A minibinder against an ABM domain-containing protein

The target is an ABM domain-containing protein, or one domain of it. Its binding site is largely helical, with small residues and several histidines alongside an arginine, a loop aspartate and a tryptophan on a strand.

Target sequence: MAETLEITTLRPAAGRTAKDFVEANADINAYLQRQPGFLWRRIVGTNDGRIIDIVAYDSLPHARAGAAGITGEMADSPVHATIDHDSVDWQITTALQYRM

Starting binder, 85 residues: SDAAERSRIEYLASMLRPQVAEEADDPEARELLREVERFERKARSGSGGVADLRRQLRRLQKRYGKIVRRAAAEADDDDDDDDDD

Modelled complex:
């Protein structure tokens, strides 16, 4: 099955850390577990201090619905305050190759 | 503070816009996109109180949520061949 990946690259807000971002995600993790088509999530850090947040869904429509709720239904999440808003790059992608 | 909340409202609107733009084939989403762009300009201009801006953003987000949930439900039905026996 080809996964649809929502990929968000960001930096923590001034005075915050990647750990703050991860800790503030408890409600987002629960939200994602409820979303149709949610498969898995990985939050990783780069050597230059960016965070890459990858959420996998089983289809594009499910990914779009899931992403909409992170900033809509979950608009009050503490995670948003941990993000440098001007640093955010968001995209939805599809797999061009899948290998196990 | 009002300034921090306004910044958060502007951020959430800036995330909503590209998502709505991905639904360009839906006429309701095209209309919504124009409204989101207008809202972003209003929020950046300093117009309106924070409470009013928050209510407006929530309405835009709810409209978008309905569009994408409906599209996801329709895609599931089509993929599952829901005309069964």
């Amino acid at each position: 099955m080809a996964e649809t990946l929502e990929i968000t690259t960001l930096r923590p807000a001034a005075g915050r850390t990647a750990k703050d971002f991860v800790e503030a995600n408890a409600d987002i993790n629960a939200y994602l577990q409820r979303q149709p088509g949610f498969l898995w999530r990985r939050i990783v850090g780069t050597n230059d201090g960016r965070i890459i947040d990858i959420v996998a869904y089983d289809s594009l429509p499910h990914a779009r619905a899931g992403a909409a709720g992170i900033t809509g239904e979950m608009a009050d999440s503490p995670v948003h305050a941990t993000i440098d808003h001007d640093s955010v790059d968001w995209q939805i992608t599809t797999a061009l190759q899948y290998r196990m | 503070s009002d300034a921090a909340e306004r910044s958060r409202i502007e951020y959430l609107a800036s995330m909503l816009r590209p998502q709505v733009a991905e639904e360009a084939d839906d006429p309701e989403a095209r209309e919504l996109l124009r409204e989101v762009e207008r809202f972003e300009r209003k929020a950046r201009s300093g117009s309106g109180g924070v409470a009013d801006l928050r209510r407006q953003l929530r309405r835009l987000q709810k409209r978008y949520g309905k569009i994408v949930r409906r599209a996801a439900a329709e895609a599931d039905d089509d993929d599952d061949d829901d005309d069964d026996d």

The binder meets this site with helices 1 and 3. All structures and binding outcomes here come from computation, not experiment. Each round applies changes to the best binder so far, called the reference, and only a variant that improves on it is carried forward.

Round 1. The R8L variant's predicted affinity rises sharply. On helix 1, arginine forms a salt bridge with target D76 and a hydrogen bond to the backbone of target A75. Leucine gives up both and only grazes target H80 and H85, while binder Y11 gains contact with target V88. This histidine-lined spot may suit a compact neutral residue better than a long cation. R8L enters the reference.

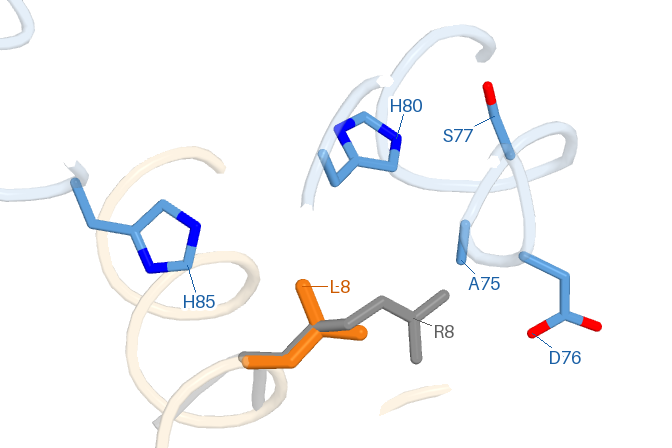
R8L beside target A75, D76, H80 and H85, with the old side chain gray, the new one orange and target residues blue. Here and below, any dashes link polar atoms that lie close in one sampled model; the text counts only contacts that most of the models share.

Round 2. L8K/Y11I/R58Y renders the modelled binder far less sticky. Lysine restores the salt bridge to target D76, but I11 falls short of target V88, Y58 finds no lasting partner, and binder M15 leaves target V88 and W90. Lost nonpolar packing plausibly outweighs the charge pair, though no single change can be blamed.

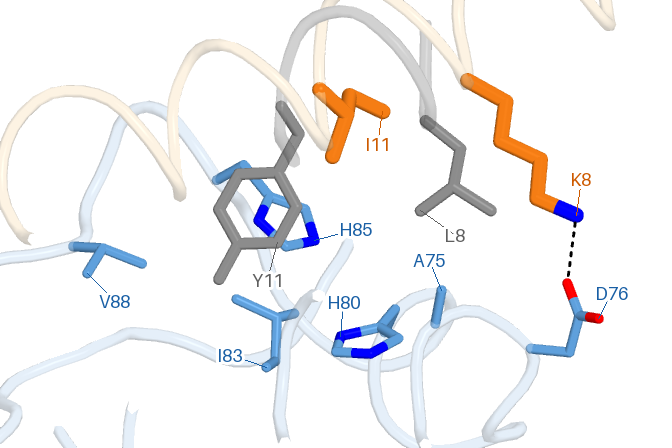
L8K and Y11I with target D76, H80, H85 and V88.

Round 3. Built into the reference, P18K tightens predicted binding. Both residues rest against target W90, and neighbouring binder Q19 now hydrogen-bonds to the backbone of target A67. Lysine probably relieves the strain of a proline within helix 1 while its methylene groups still cover the tryptophan. P18K joins R8L in the reference.

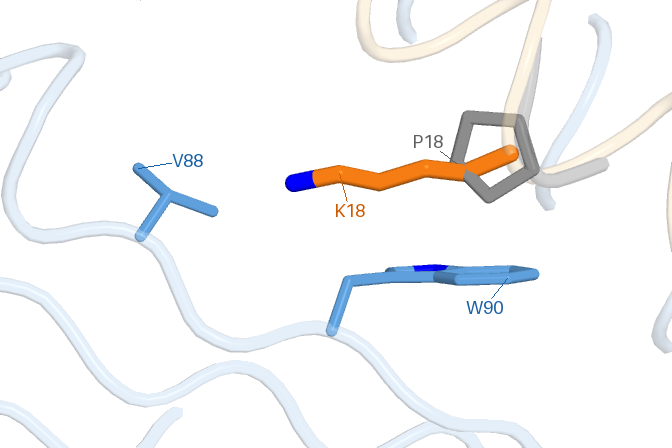
P18K with target V88 and W90.

Round 4. The V68T variant is expected to bind on par with the reference. Threonine resembles valine in shape and makes the same contacts from helix 3 with target R64 and A65. Binder E22 loses its salt bridge to R64 at no evident cost.

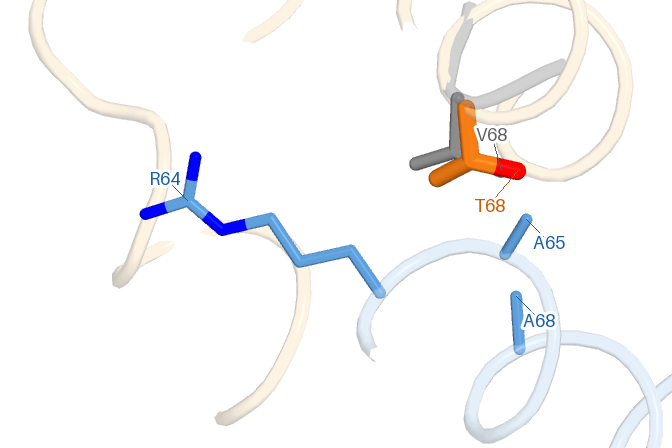
V68T with target R64, A65 and A68.

Round 5. For S7P/E22M/Q61E, the prediction is unchanged binding. Methionine trades glutamate's polar bonds to target R64 for nonpolar contact across R64, W90 and I92. Binder E61 lacks glutamine's hydrogen bond to the target T71 backbone, and position 7 stays peripheral. Gains and losses may cancel.

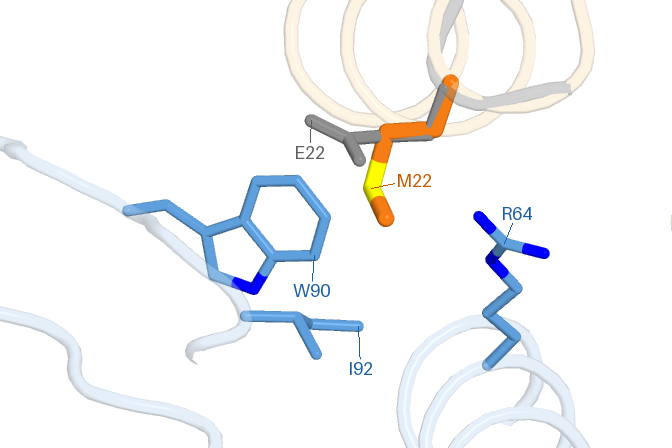
E22M with target R64, W90 and I92.

Round 6. The S14R variant's computed affinity holds steady. Serine on helix 1 has no stable partner, whereas arginine hydrogen-bonds to the backbone of target H85, a residue that binder S7 and L8 also engage. The cost of ordering a flexible side chain may offset these additions.

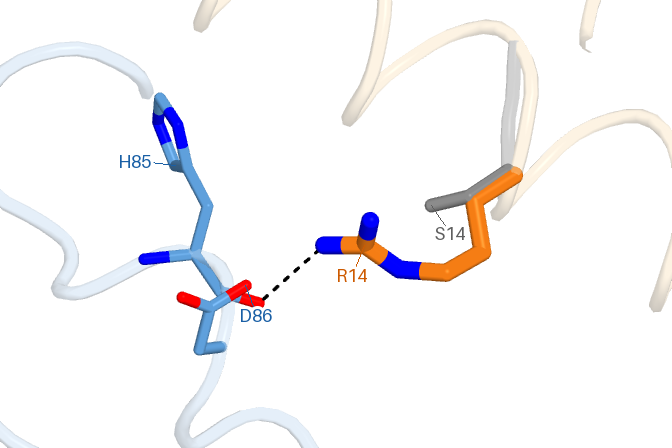
S14R with target H85 and D86.

Round 7. S7N/E22D/A72F leaves the modelled binder no more or less sticky. Aspartate keeps glutamate's contacts, and position 7 still only brushes target H85. On helix 3, phenylalanine extends beyond target P61 to H62 and A65, but binder A75 and D76 lose their hold on P61 and H62, respectively. The ring seems merely to replace its neighbours' contacts.

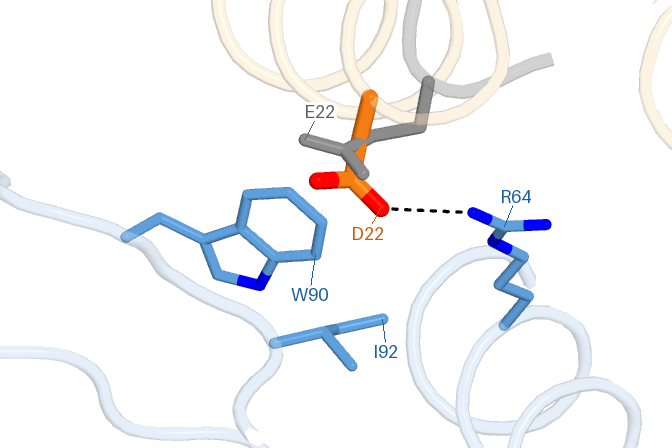
E22D with target R64, W90 and I92.

Round 8. Introduced into the reference, D84N preserves predicted binding. The position lies in the binder's acidic tail, where neither residue has a lasting contact with the target.

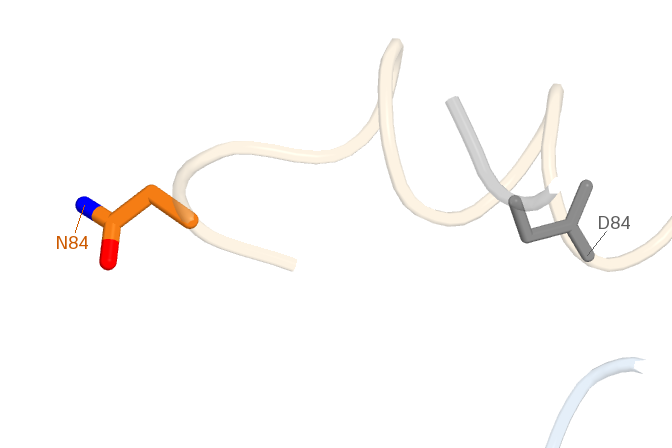
D84N, with the old binder laid onto the new pose and no target residue near enough to draw.

Round 9. The K18R/R69I/D76H variant is expected to bind more weakly than the reference. Arginine stays against target W90 and adds a hydrogen bond to the target V88 backbone, while position 69 remains out of contact. Binder position 76 loses its hydrogen bond to target H62, and binder L8 slips off target H80. These losses may explain the decline, but the changes are not tested separately.

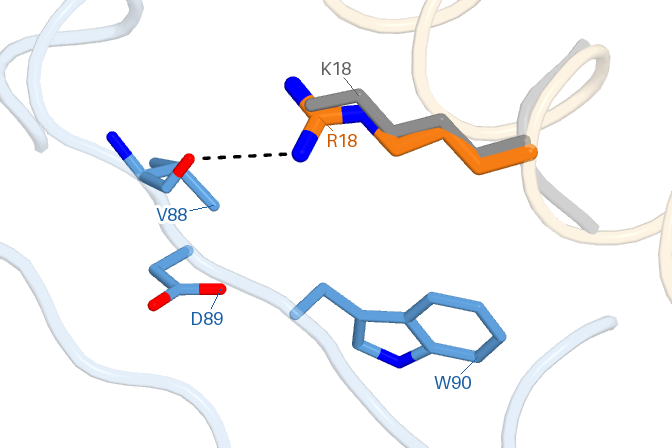
K18R with target V88, D89 and W90.

Round 10. For E23Y, predicted binding is level with the reference. On helix 1, tyrosine forfeits the salt bridge to target R64 but still lies against that residue. Covering the arginine appears to serve as well here as pairing with its charge.

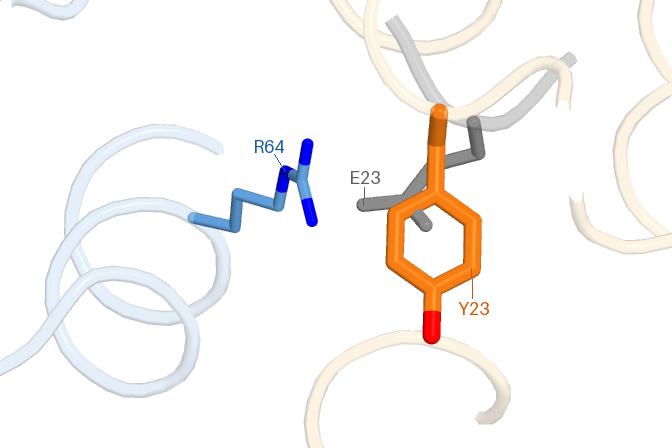
E23Y with target R64.

Round 11. The Q19L variant's predicted affinity falls steeply. Leucine touches target A67 and W90 but cannot make glutamine's hydrogen bond to the A67 backbone, and binder E22 loses its salt bridge to target R64. Since that bridge also disappears harmlessly in round 4, the likelier cause is a poor fit of branched, nonpolar leucine beside the target's backbone.

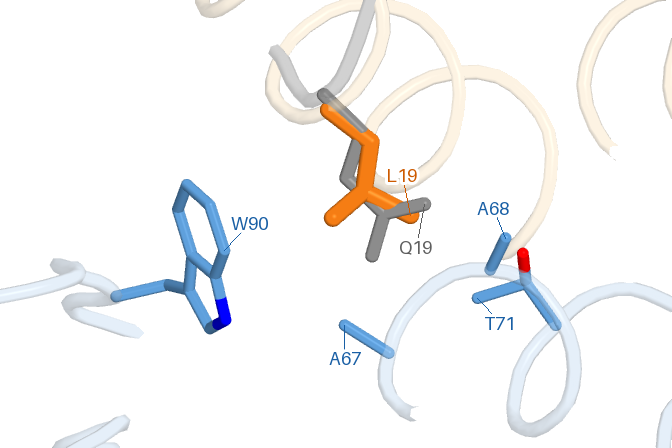
Q19L with target A67, A68, T71 and W90.

Round 12. S7R makes the modelled binder neither more nor less sticky. Serine and arginine alike only skim target H85, so the added charge apparently has little to act on at this edge of the interface.

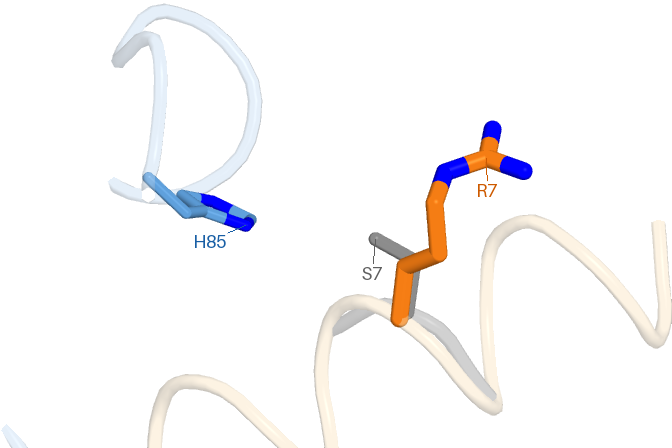
S7R with target H85.

Round 13. Engineered into the reference, L8F/E22D/A71R loosens predicted binding. Phenylalanine reaches target A75 and H85 as well as H80, but binder L12 loses A75 and H80, which suggests crowding. Binder D22 no longer reaches target W90. On helix 3, R71 replaces a glancing contact with target P61 by a positive charge near target R64. Crowding and repulsion could both contribute.

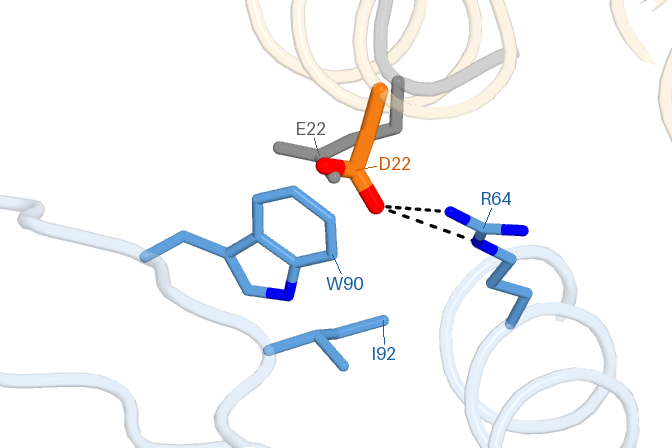
E22D with target R64, W90 and I92.

Round 14. The D76E variant is expected to bind about as well as the reference. Either acid on helix 3 hydrogen-bonds to target H62, so the contact seems to tolerate an extra methylene.

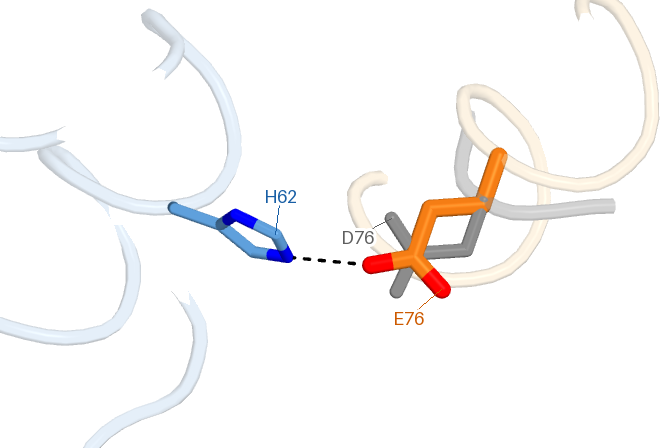
D76E with target H62.

Round 15. For D84R, the computed verdict is unchanged binding. The tail position stays clear of the target even with its charge reversed. A new hydrogen bond from binder S7 to target H85 brings no evident benefit.

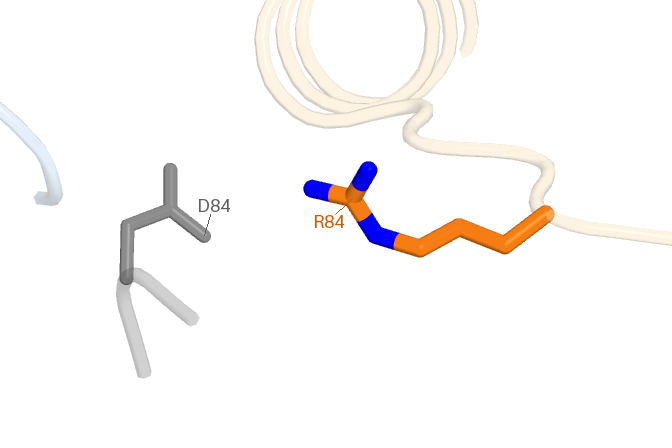
D84R, with the old binder overlaid on the new pose and no target residue close enough to show.

Round 16. The A75S variant's predicted affinity is maintained. Serine on helix 3 sits against target P61 as alanine does, its hydroxyl adding no bond to the target. Either small residue appears adequate.

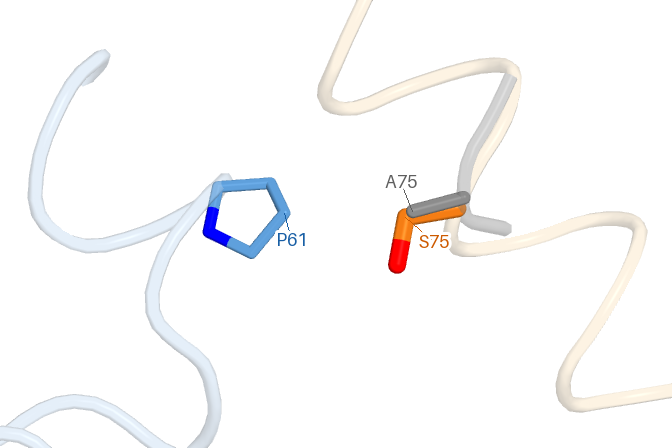
A75S with target P61.

Round 17. L8H/P27G/V68T leaves the modelled binder about as sticky as before. Histidine keeps leucine's contact with target H80 and hydrogen-bonds to the target A75 backbone. Position 27 on helix 2 stays outside the interface, and T68 retains valine's partners. Along helix 1, Y11 shifts from target V88 to H80, L12 leaves H80 and M15 picks up V88, apparently an even exchange.

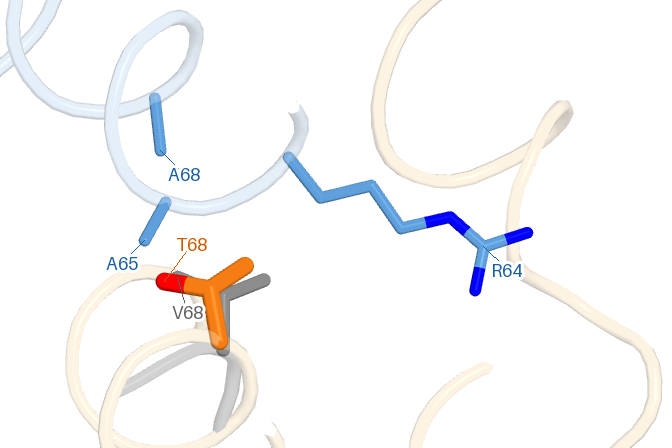
V68T with target R64, A65 and A68.

Round 18. The E23I/Y64H/V68T variant is predicted to bind more tightly than the reference. Isoleucine lies against target R64 without the former salt bridge, histidine takes over tyrosine's contact with target A68, and threonine keeps target R64 and A65. Backbone hydrogen bonds between binder Q19 and target A67, and between binder E22 and target R64, are lost, so the contacts do not readily explain the gain. V68T alone is neutral, which points to the other changes or to the combination. All three are kept.

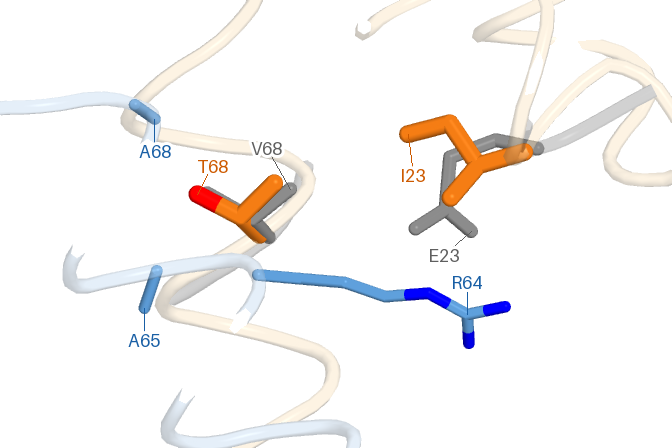
E23I and V68T with target R64, A65 and A68.

The best design is thus R8L/P18K/E23I/Y64H/V68T. Its interface is modelled with confidence, and its predicted binding is far better than that of the starting binder.

Final sequence: SDAAERSLIEYLASMLRKQVAEIADDPEARELLREVERFERKARSGSGGVADLRRQLRRLQKRHGKITRRAAAEADDDDDDDDDD

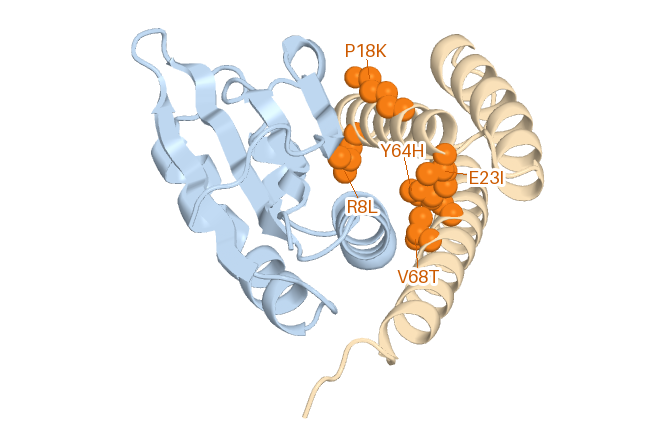
The final complex, with the target pale blue, the binder pale orange and side chains that differ from the start as orange spheres.

The predictions favor a binder whose helix 1 lays mostly nonpolar side chains across the site. L8, Y11, L12 and M15 together cover target T71, A75, H80, H85, V88 and W90. Position 8 does best with a medium-sized, uncharged residue such as leucine, and histidine is tolerated in combination. Near target W90, lysine is preferred to proline at position 18, and glutamine strongly to leucine at 19, although its hydrogen bond is absent from the best design. Binder E22 pairs with target R64, while position 23 can cover that arginine without carrying a charge.

On helix 3, the favored design pairs R54 and R58 with target D76, bonds Q61 to the target T71 backbone and rests H64 on target A68. Small residues at binder positions 68, 72 and 75 fit against target P61, R64 and A65, and either acid at 76 serves target H62. The predictions discourage arginine at 8 and leucine at 19. Less certainly, since the evidence comes from combined changes, they also discourage lysine or phenylalanine at 8, loss of the aromatic ring at 11 or the acid at 76, and a cation facing target R64. Extra polar bonds at the rim and charge changes at tail position 84 offer no predicted gain.